Designing a minibinder against the Vibrio YopE regulator

An aspartate on a helix of the YopE regulator from Vibrio sits among arginines from a 94-residue minibinder. Around it, the target offers acidic side chains, a group of leucines and the edge of a strand. Every structure and binding effect described here is a computed prediction, and none has been measured.

The target sequence, which may be one domain of the protein: MNQQYVKAVEMLCLELGLEVPKDINEITSIKVGEQECHITEHPAGRLLMFSSLSEITQENAQIFLEVSMFSQEEKKPMVGLDPESNHAILWNQQPLVQAERHTLYQQLELLSQYYDQIQSKLALSRPENSDVQDIKPGNFNPNLFLV

The starting binder: NNFLDLDPEKAPVLKALIEEGKLDDAAVRAFVEEARPTLDGARAAVEASGGGEDAERKFRLALFFYRRSAGRFQRHGAPQEAVEPLFRLVEESQ

In silico complex, binder last:
């Protein structure tokens, strides 16, 4: 296993105040509230963080596409589709050679912020017995979705 | 598998409110009312340490915890007027 990756996981745990795992495996999972954040090296030399959002549907696909616009925001998360599960996956990454305690914290923080805002938008757009009114996202920050 | 307890004293309270479905206005407001003195105390610790790394990290984690808390309340259907002050407090504290 890449020792640079092992060190990055250790640095992140220290920054978060978590106990460092005795055995660091290929995938490290951290639960942030309800969000399961998965951390791995992929591709080689890059630290990937990802969380599953939901099954993609015709009703929610536009939300996921809008998230993935190109942006000057470093480490802005993107959405991909896992064709095997039909789930939308929120992810971001950084080069391992650049990984430090503060850049690893920033990567996780962005993944969490985007996760929350996307999940909130998904909840507002849910058709069944939900609010039928179009609720403008007062807590929605459009800057997190801008190019 | 690690569970991230960004605020060990407040995380169980948040979890109980969410899992037990006790998201009425009074319960959410009581949780939110404790956020300001917690963030003020963490900011005061940063100032007292002259910007010490440990104090700054704890302040950032407290901000992160309360932003997540606000999002969880909203996703679980808490009254918007009870949750909105928490979003505003987090923004003002950054």
């Amino acid at each position: 296993m890449n020792q640079q990756y092992v060190k990055a996981v250790e640095m992140l745990c220290l920054e978060l105040g978590l106990e460092v795992p005795k055995d660091i495996n290929e995938i490290t999972s951290i639960k942030v509230g309800e969000q399961e954040c998965h951390i791995t090296e992929h591709p080689a030399g890059r630290l990937l963080m990802f969380s599953s959002l939901s099954e993609i549907t015709q009703e929610n696909a536009q939300i996921f596409l809008e998230v993935s616009m190109f942006s000057q925001e470093e480490k802005k998360p993107m959405v991909g589709l896992d064709p095997e599960s039909n789930h939308a996956i929120l992810w971001n990454q950084q080069p391992l050679v650049q990984a430090e305690r503060h850049t690893l914290y920033q990567q996780l923080e962005l993944l969490s912020q985007y996760y929350d805002q996307i999940q909130s938008k998904l909840a507002l757009s849910r058709p069944e017995n939900s609010d039928v009114q179009d609720i403008k996202p007062g807590n929605f920050n459009p800057n997190l979705f801008l190019v | 598998n690690n569970f991230l307890d960004l605020d060990p004293e407040k995380a169980p309270v948040l979890k109980a409110l969410i899992e037990e479905g006790k998201l009425d206005d009074a319960a959410v407001r009581a949780f939110v009312e404790e956020a300001r003195p917690t963030l003020d105390g963490a900011r005061a610790a940063v100032e007292a340490s002259g910007g010490g790394e440990d104090a700054e990290r704890k302040f950032r984690l407290a901000l992160f915890f309360y932003r997540r808390s606000a999002g969880r309340f909203q996703r679980h259907g808490a009254p918007q007027e009870a949750v909105e002050p928490l979003f505003r407090l987090v923004e003002e504290s950054q």

That aspartate is the target's D116. The binder's third helix lies across the site, reaching from target E15 to E34 and D116, while its N-terminal loop runs beside the target strand around K31. Each mutant is compared with the parent, meaning the best design so far, which at first is the starting binder.

Binder R57, in the third helix, rests against target E15 but lies near the like charge of target R101. What does R57F do? The swap is predicted to weaken binding, and the mutant has no reliable placement on the target. Phenylalanine removes the possible repulsion, but also any attraction to E15, which may matter more.

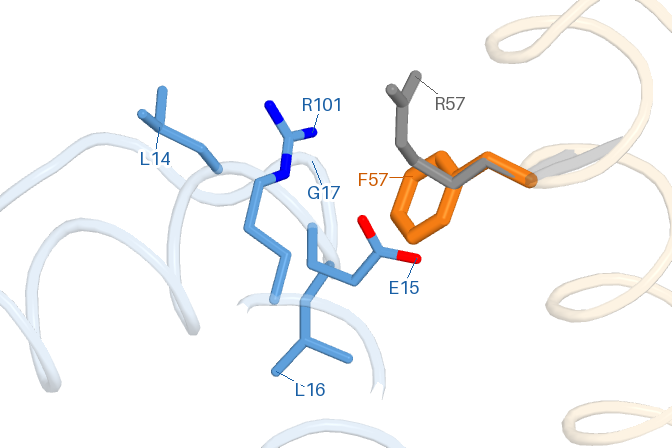
R57F overlaid on the parent's pose near target E15, L16 and R101, with the old side chain gray, the new one orange and target residues blue. These views use one predicted model apiece and draw its polar contacts as dashes; the text follows the consensus of the predictions, so the two can differ.

In the binder's N-terminal loop, N1 grazes target S29, N2 forms a backbone hydrogen bond with S29, and L4 lies against L18 and I30 while bonding to the K31 backbone. G41, in the second helix, has no lasting contact. How do N1G, N2E, L4P and G41A fare together? Predicted affinity decreases, and the binding mode becomes uncertain. Proline has no amide hydrogen and could disrupt the backbone pairing, but no single swap can be blamed.

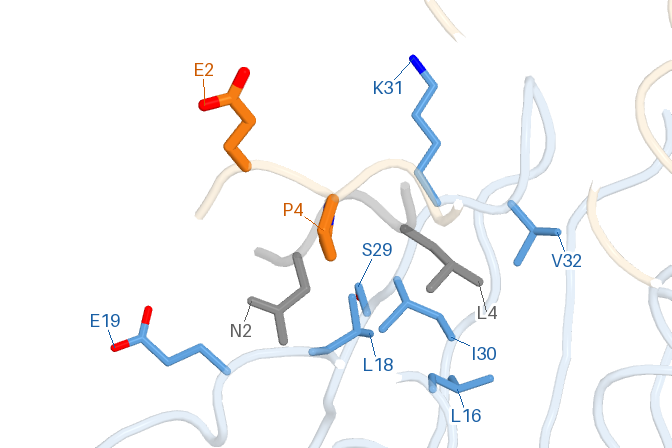
The L4P and N2E swaps, with target L18, S29, I30 and K31.

Tyrosine offers a ring with a polar hydroxyl. Can R57Y stand in for the binder arginine that lies against target E15? The swap is predicted to be deleterious, with no dependable pose. Like phenylalanine, tyrosine is neutral and fairly rigid, so it may be a poor substitute beside this glutamate.

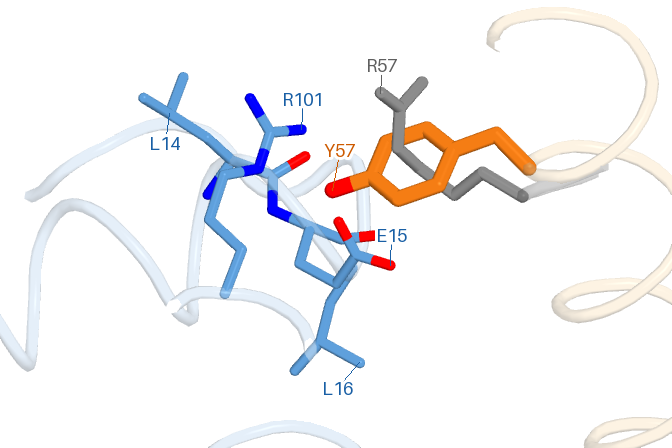
R57Y overlaid on the parent's pose, near target E15, L16 and R101.

Binder R60, a helical turn further on, forms a salt bridge with target E15, leans on Y105 and shares a backbone hydrogen bond with it. What follows from R60K, which keeps the charge? It is predicted to destabilize the complex, and the mutant cannot be placed with confidence. Arginine's longer reach and flat guanidinium group may let it engage an acid and a ring at once, which lysine does less well.

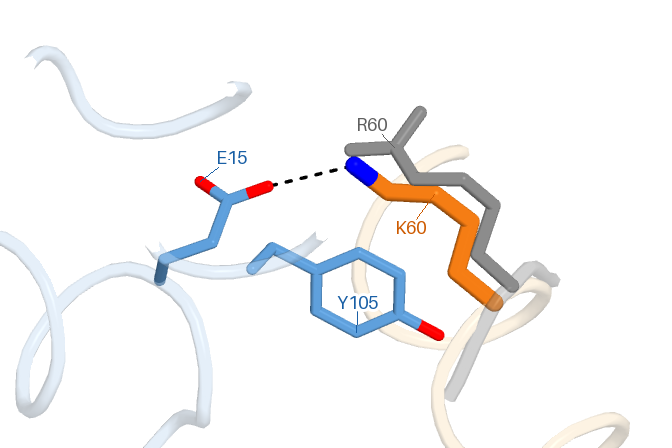
R60K, with target E15 and Y105.

Binder R67, mid-helix, hydrogen-bonds to target S112, lies against Q113 and pairs with the charge of D116. How does R67H compare? Predicted affinity falls, and no clear pose emerges. Histidine is shorter and mostly uncharged at neutral pH, so it probably cannot maintain the salt bridge.

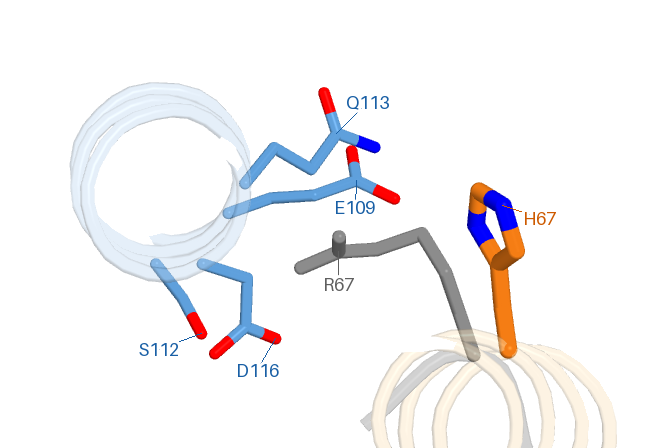
R67H, with target E109, S112, Q113 and D116.

Binder D5, in the N-terminal loop, only brushes target L18. What happens when D5F puts a hydrophobic ring there? The swap is predicted to be harmful, leaving the binder's position unresolved. So faint a contact does not explain this, though aspartate may help shape the loop or suit the nearby positive charge of target K31.

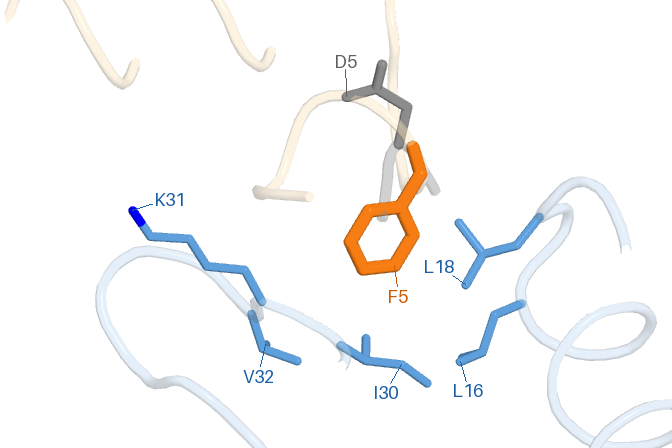
D5F, with target L16, L18, I30, K31 and V32.

Binder R68 reaches from the third helix to target V32, Q35 and D116, hydrogen-bonding to the V32 backbone, Q35 and S112 and forming a salt bridge with D116. What is the effect of R68L? It is predicted to weaken binding, and the modelled complex is unreliable. Leucine might still meet V32, but it supplies neither charge nor side-chain hydrogen bonds, a likely cost in these polar surroundings.

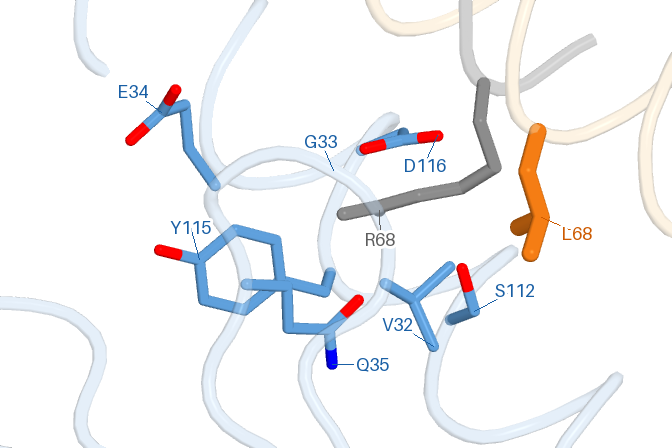
R68L, with target V32, Q35, S112 and D116.

Binder N2 pairs with the target's S29 backbone, R57 lies on E15, and R67 and R68 both bridge to D116. What comes of combining N2R, R57S, R67A and R68Q? The set is predicted to be deleterious, and no trustworthy pose results. Stripping positive charge from a helix that faces acidic residues is a plausible cause, although the swaps cannot be judged separately.

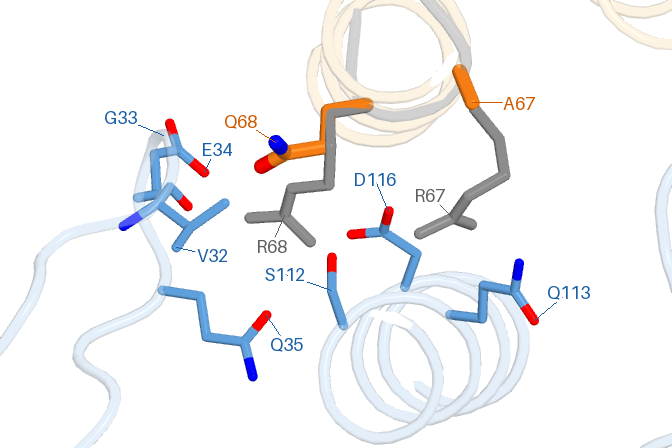
R68Q and R67A overlaid on the parent's pose, with target V32, Q35, S112, Q113 and D116.

Binder D25 belongs to the second helix and makes no steady contact with the target. What does D25P change? Predicted affinity increases, and this mutant becomes the parent. The proline also stays clear of the target, and binder L4 loses its contact with I30, so the interface does not explain the gain. Proline may steady the binder's own fold by restricting its backbone.

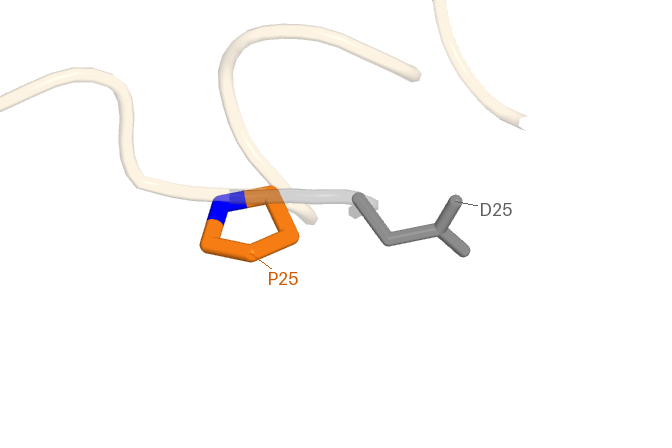
D25P, with no target residue close enough to be drawn.

Binder A11, in the first helix, likewise has no lasting target contact. What is the result of removing its methyl group with A11G? The swap is predicted to strengthen binding greatly and is carried forward with D25P. The glycine stays off the target, but the pose shifts. Binder N2 now meets target P21 and hydrogen-bonds to the backbones of D23 and N25, while binder F3 leaves K31 and R68 loses its hydrogen bonds to V32 and Q35. Added flexibility may let the N-terminal loop settle differently, though that is only an inference.

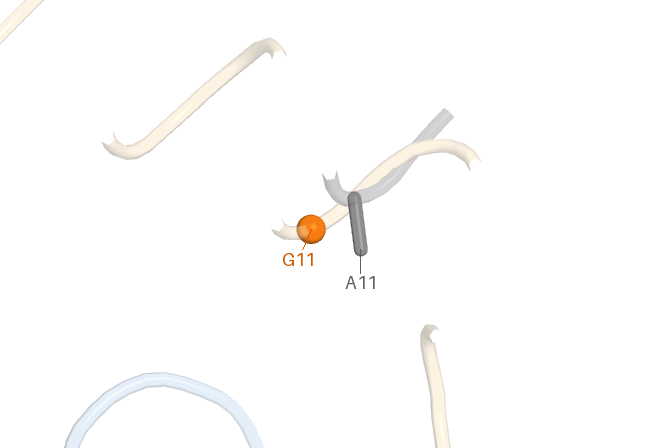
A11G, with no target residue near enough to appear.

In this parent, binder D5 lightly touches target L18 and K31. How does the small, branched side chain of D5V fare? Predicted affinity drops sharply. Valine keeps the same faint contacts. Elsewhere, binder L6 gains a contact with L18 and R68 hydrogen-bonds to Q35 and S112, while F64 loses target Y105. These changes do not clearly account for the drop, but the results with both valine and phenylalanine suggest that this loop position prefers aspartate to a hydrophobic residue.

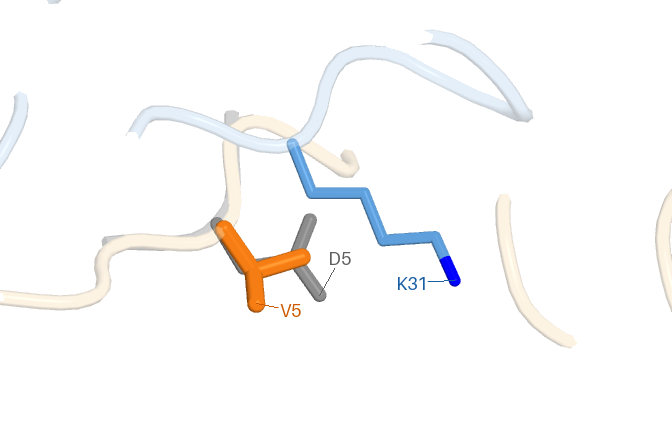
D5V, beside target K31.

Binder R57 still lies against target E15 and near R101. What does the compact, polar ring of R57H do there? It is predicted to destabilize the complex severely. Histidine leaves E15 and only skims L14, L16 and G17, while binder D7 picks up a hydrogen bond to the target's G33 backbone. The loss of a long, positive side chain beside E15 is again a likely reason.

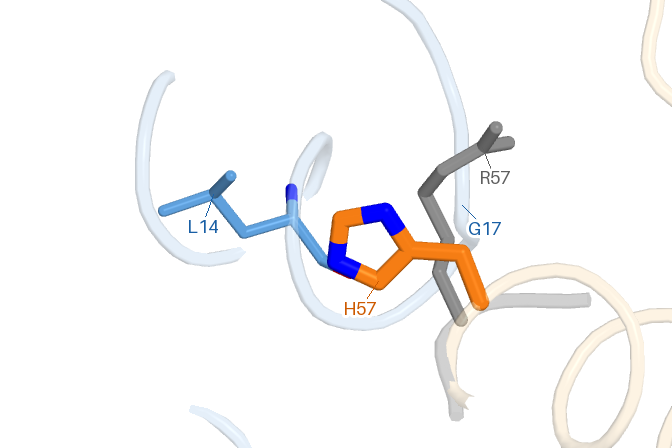
R57H near target L14 and G17, with the parent overlaid on the mutant's pose.

Binder L6, in the N-terminal loop, nestles against target L16 and V32 and forms a backbone hydrogen bond with K31. What happens with L6E? The swap is predicted to be very harmful. The glutamate holds no steady contact, the pose shifts, and binder N2 loses its hold on target P21, D23 and N25. Binder L4 and R68 gain contacts with V32, and R67 with S112, evidently without making up the difference. A charge is probably too costly to bury in this hydrophobic patch.

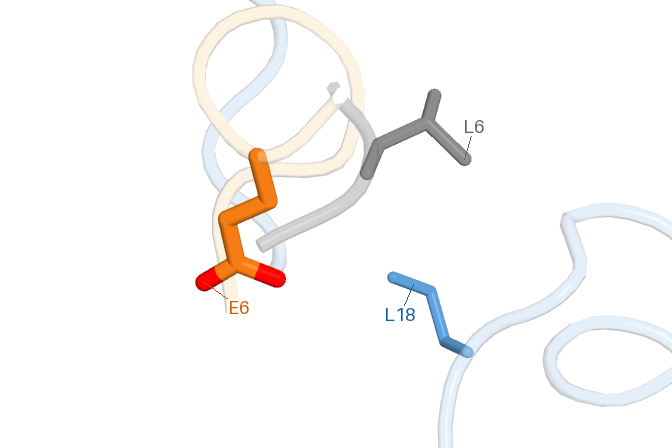
L6E near target L18, with the parent overlaid on the mutant's pose.

Methionine is long and flexible like arginine, but neutral. How does R57M serve where the binder meets target E15, close to R101? Predicted affinity decreases steeply, and the pose becomes uncertain. Flexibility and length seem insufficient. Every replacement tried here gives up the full positive charge, which suggests that it matters despite the neighboring R101.

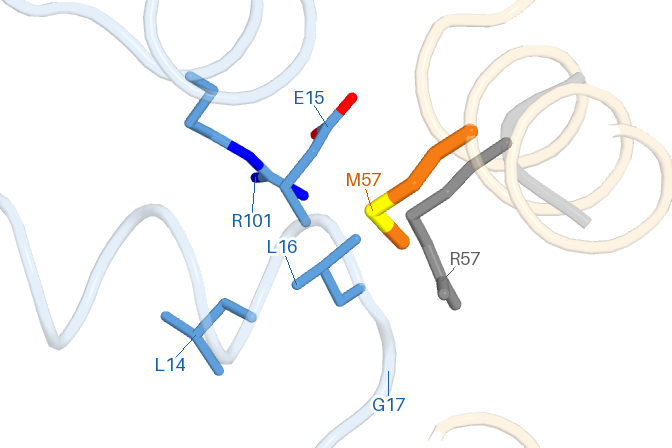
R57M, with target E15, L16 and R101.

Binder F3 lies against target S29, while D40 in the second helix and F59 and G71 in the third have no steady target contacts. What do F3V, D40A, F59H and G71Y do together? They are predicted to be beneficial, and all are kept. V3 now touches target S29, I30 and K31, and Y71 lies against D116 and Q117, while A40 and H59 stay off the target. Binder Q74 gains a hydrogen bond to S120, and N2 gives up its contacts with P21, D23 and N25. Valine suits an extended backbone and tyrosine covers surface that glycine cannot, so either may contribute, but neither is tested alone.

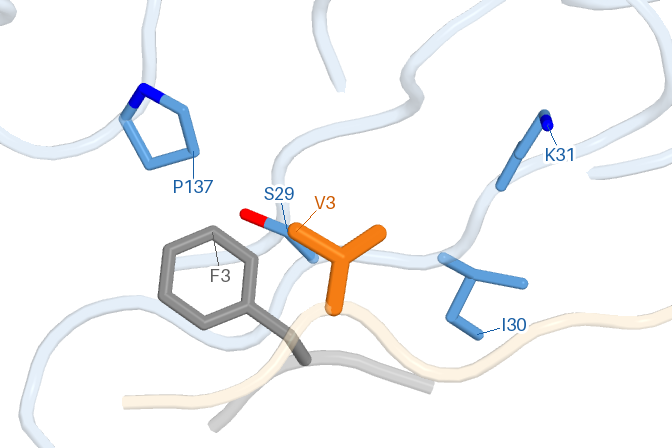
F3V, with target S29, I30, K31 and P137.

This mutant, carrying F3V, A11G, D25P, D40A, F59H and G71Y, is the best design overall. It is predicted to bind far more strongly than the starting binder, and its interface is modelled with confidence.

Its sequence: NNVLDLDPEKGPVLKALIEEGKLDPAAVRAFVEEARPTLAGARAAVEASGGGEDAERKHRLALFFYRRSAYRFQRHGAPQEAVEPLFRLVEESQ

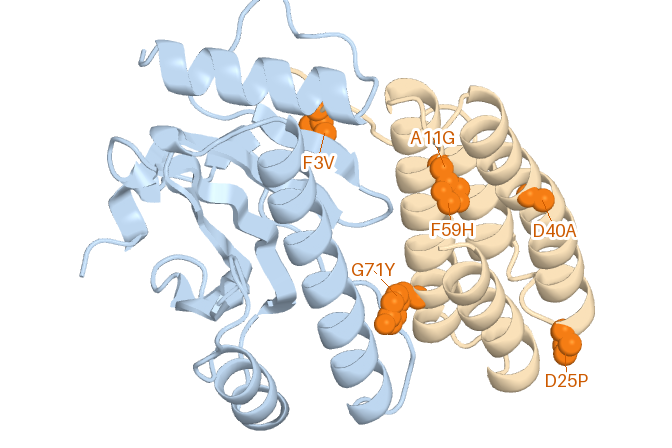
The whole final complex, with the target pale blue, the binder pale orange and the side chains that differ from the start shown as orange spheres.

Against this target, the predictions favor a binder with a hydrophobic loop and an arginine-rich helix. In the loop, binder L4 and L6 pair with the backbone of the target strand and, along with V3, cover the surface from L16 and L18 to V32. In the helix, L61 and F64 add hydrophobic contact, and Y71 lies over target D116 and Q117. Binder R57 and R60 face E15, R72 and R75 form salt bridges with E34, and R75 also reaches D116. Q74 and H76 add hydrogen bonds to S120 and E34. Arginine is also preferred at 67 and 68 in the starting design, although in the final one only R68 keeps a steady contact, with V32.

The predictions argue against a negative charge at binder position 6, hydrophobic replacements for D5, neutral side chains at 57 and even lysine at 60. They also favor looking beyond the interface, since G11 and P25 each improve predicted binding without any steady contact with the target.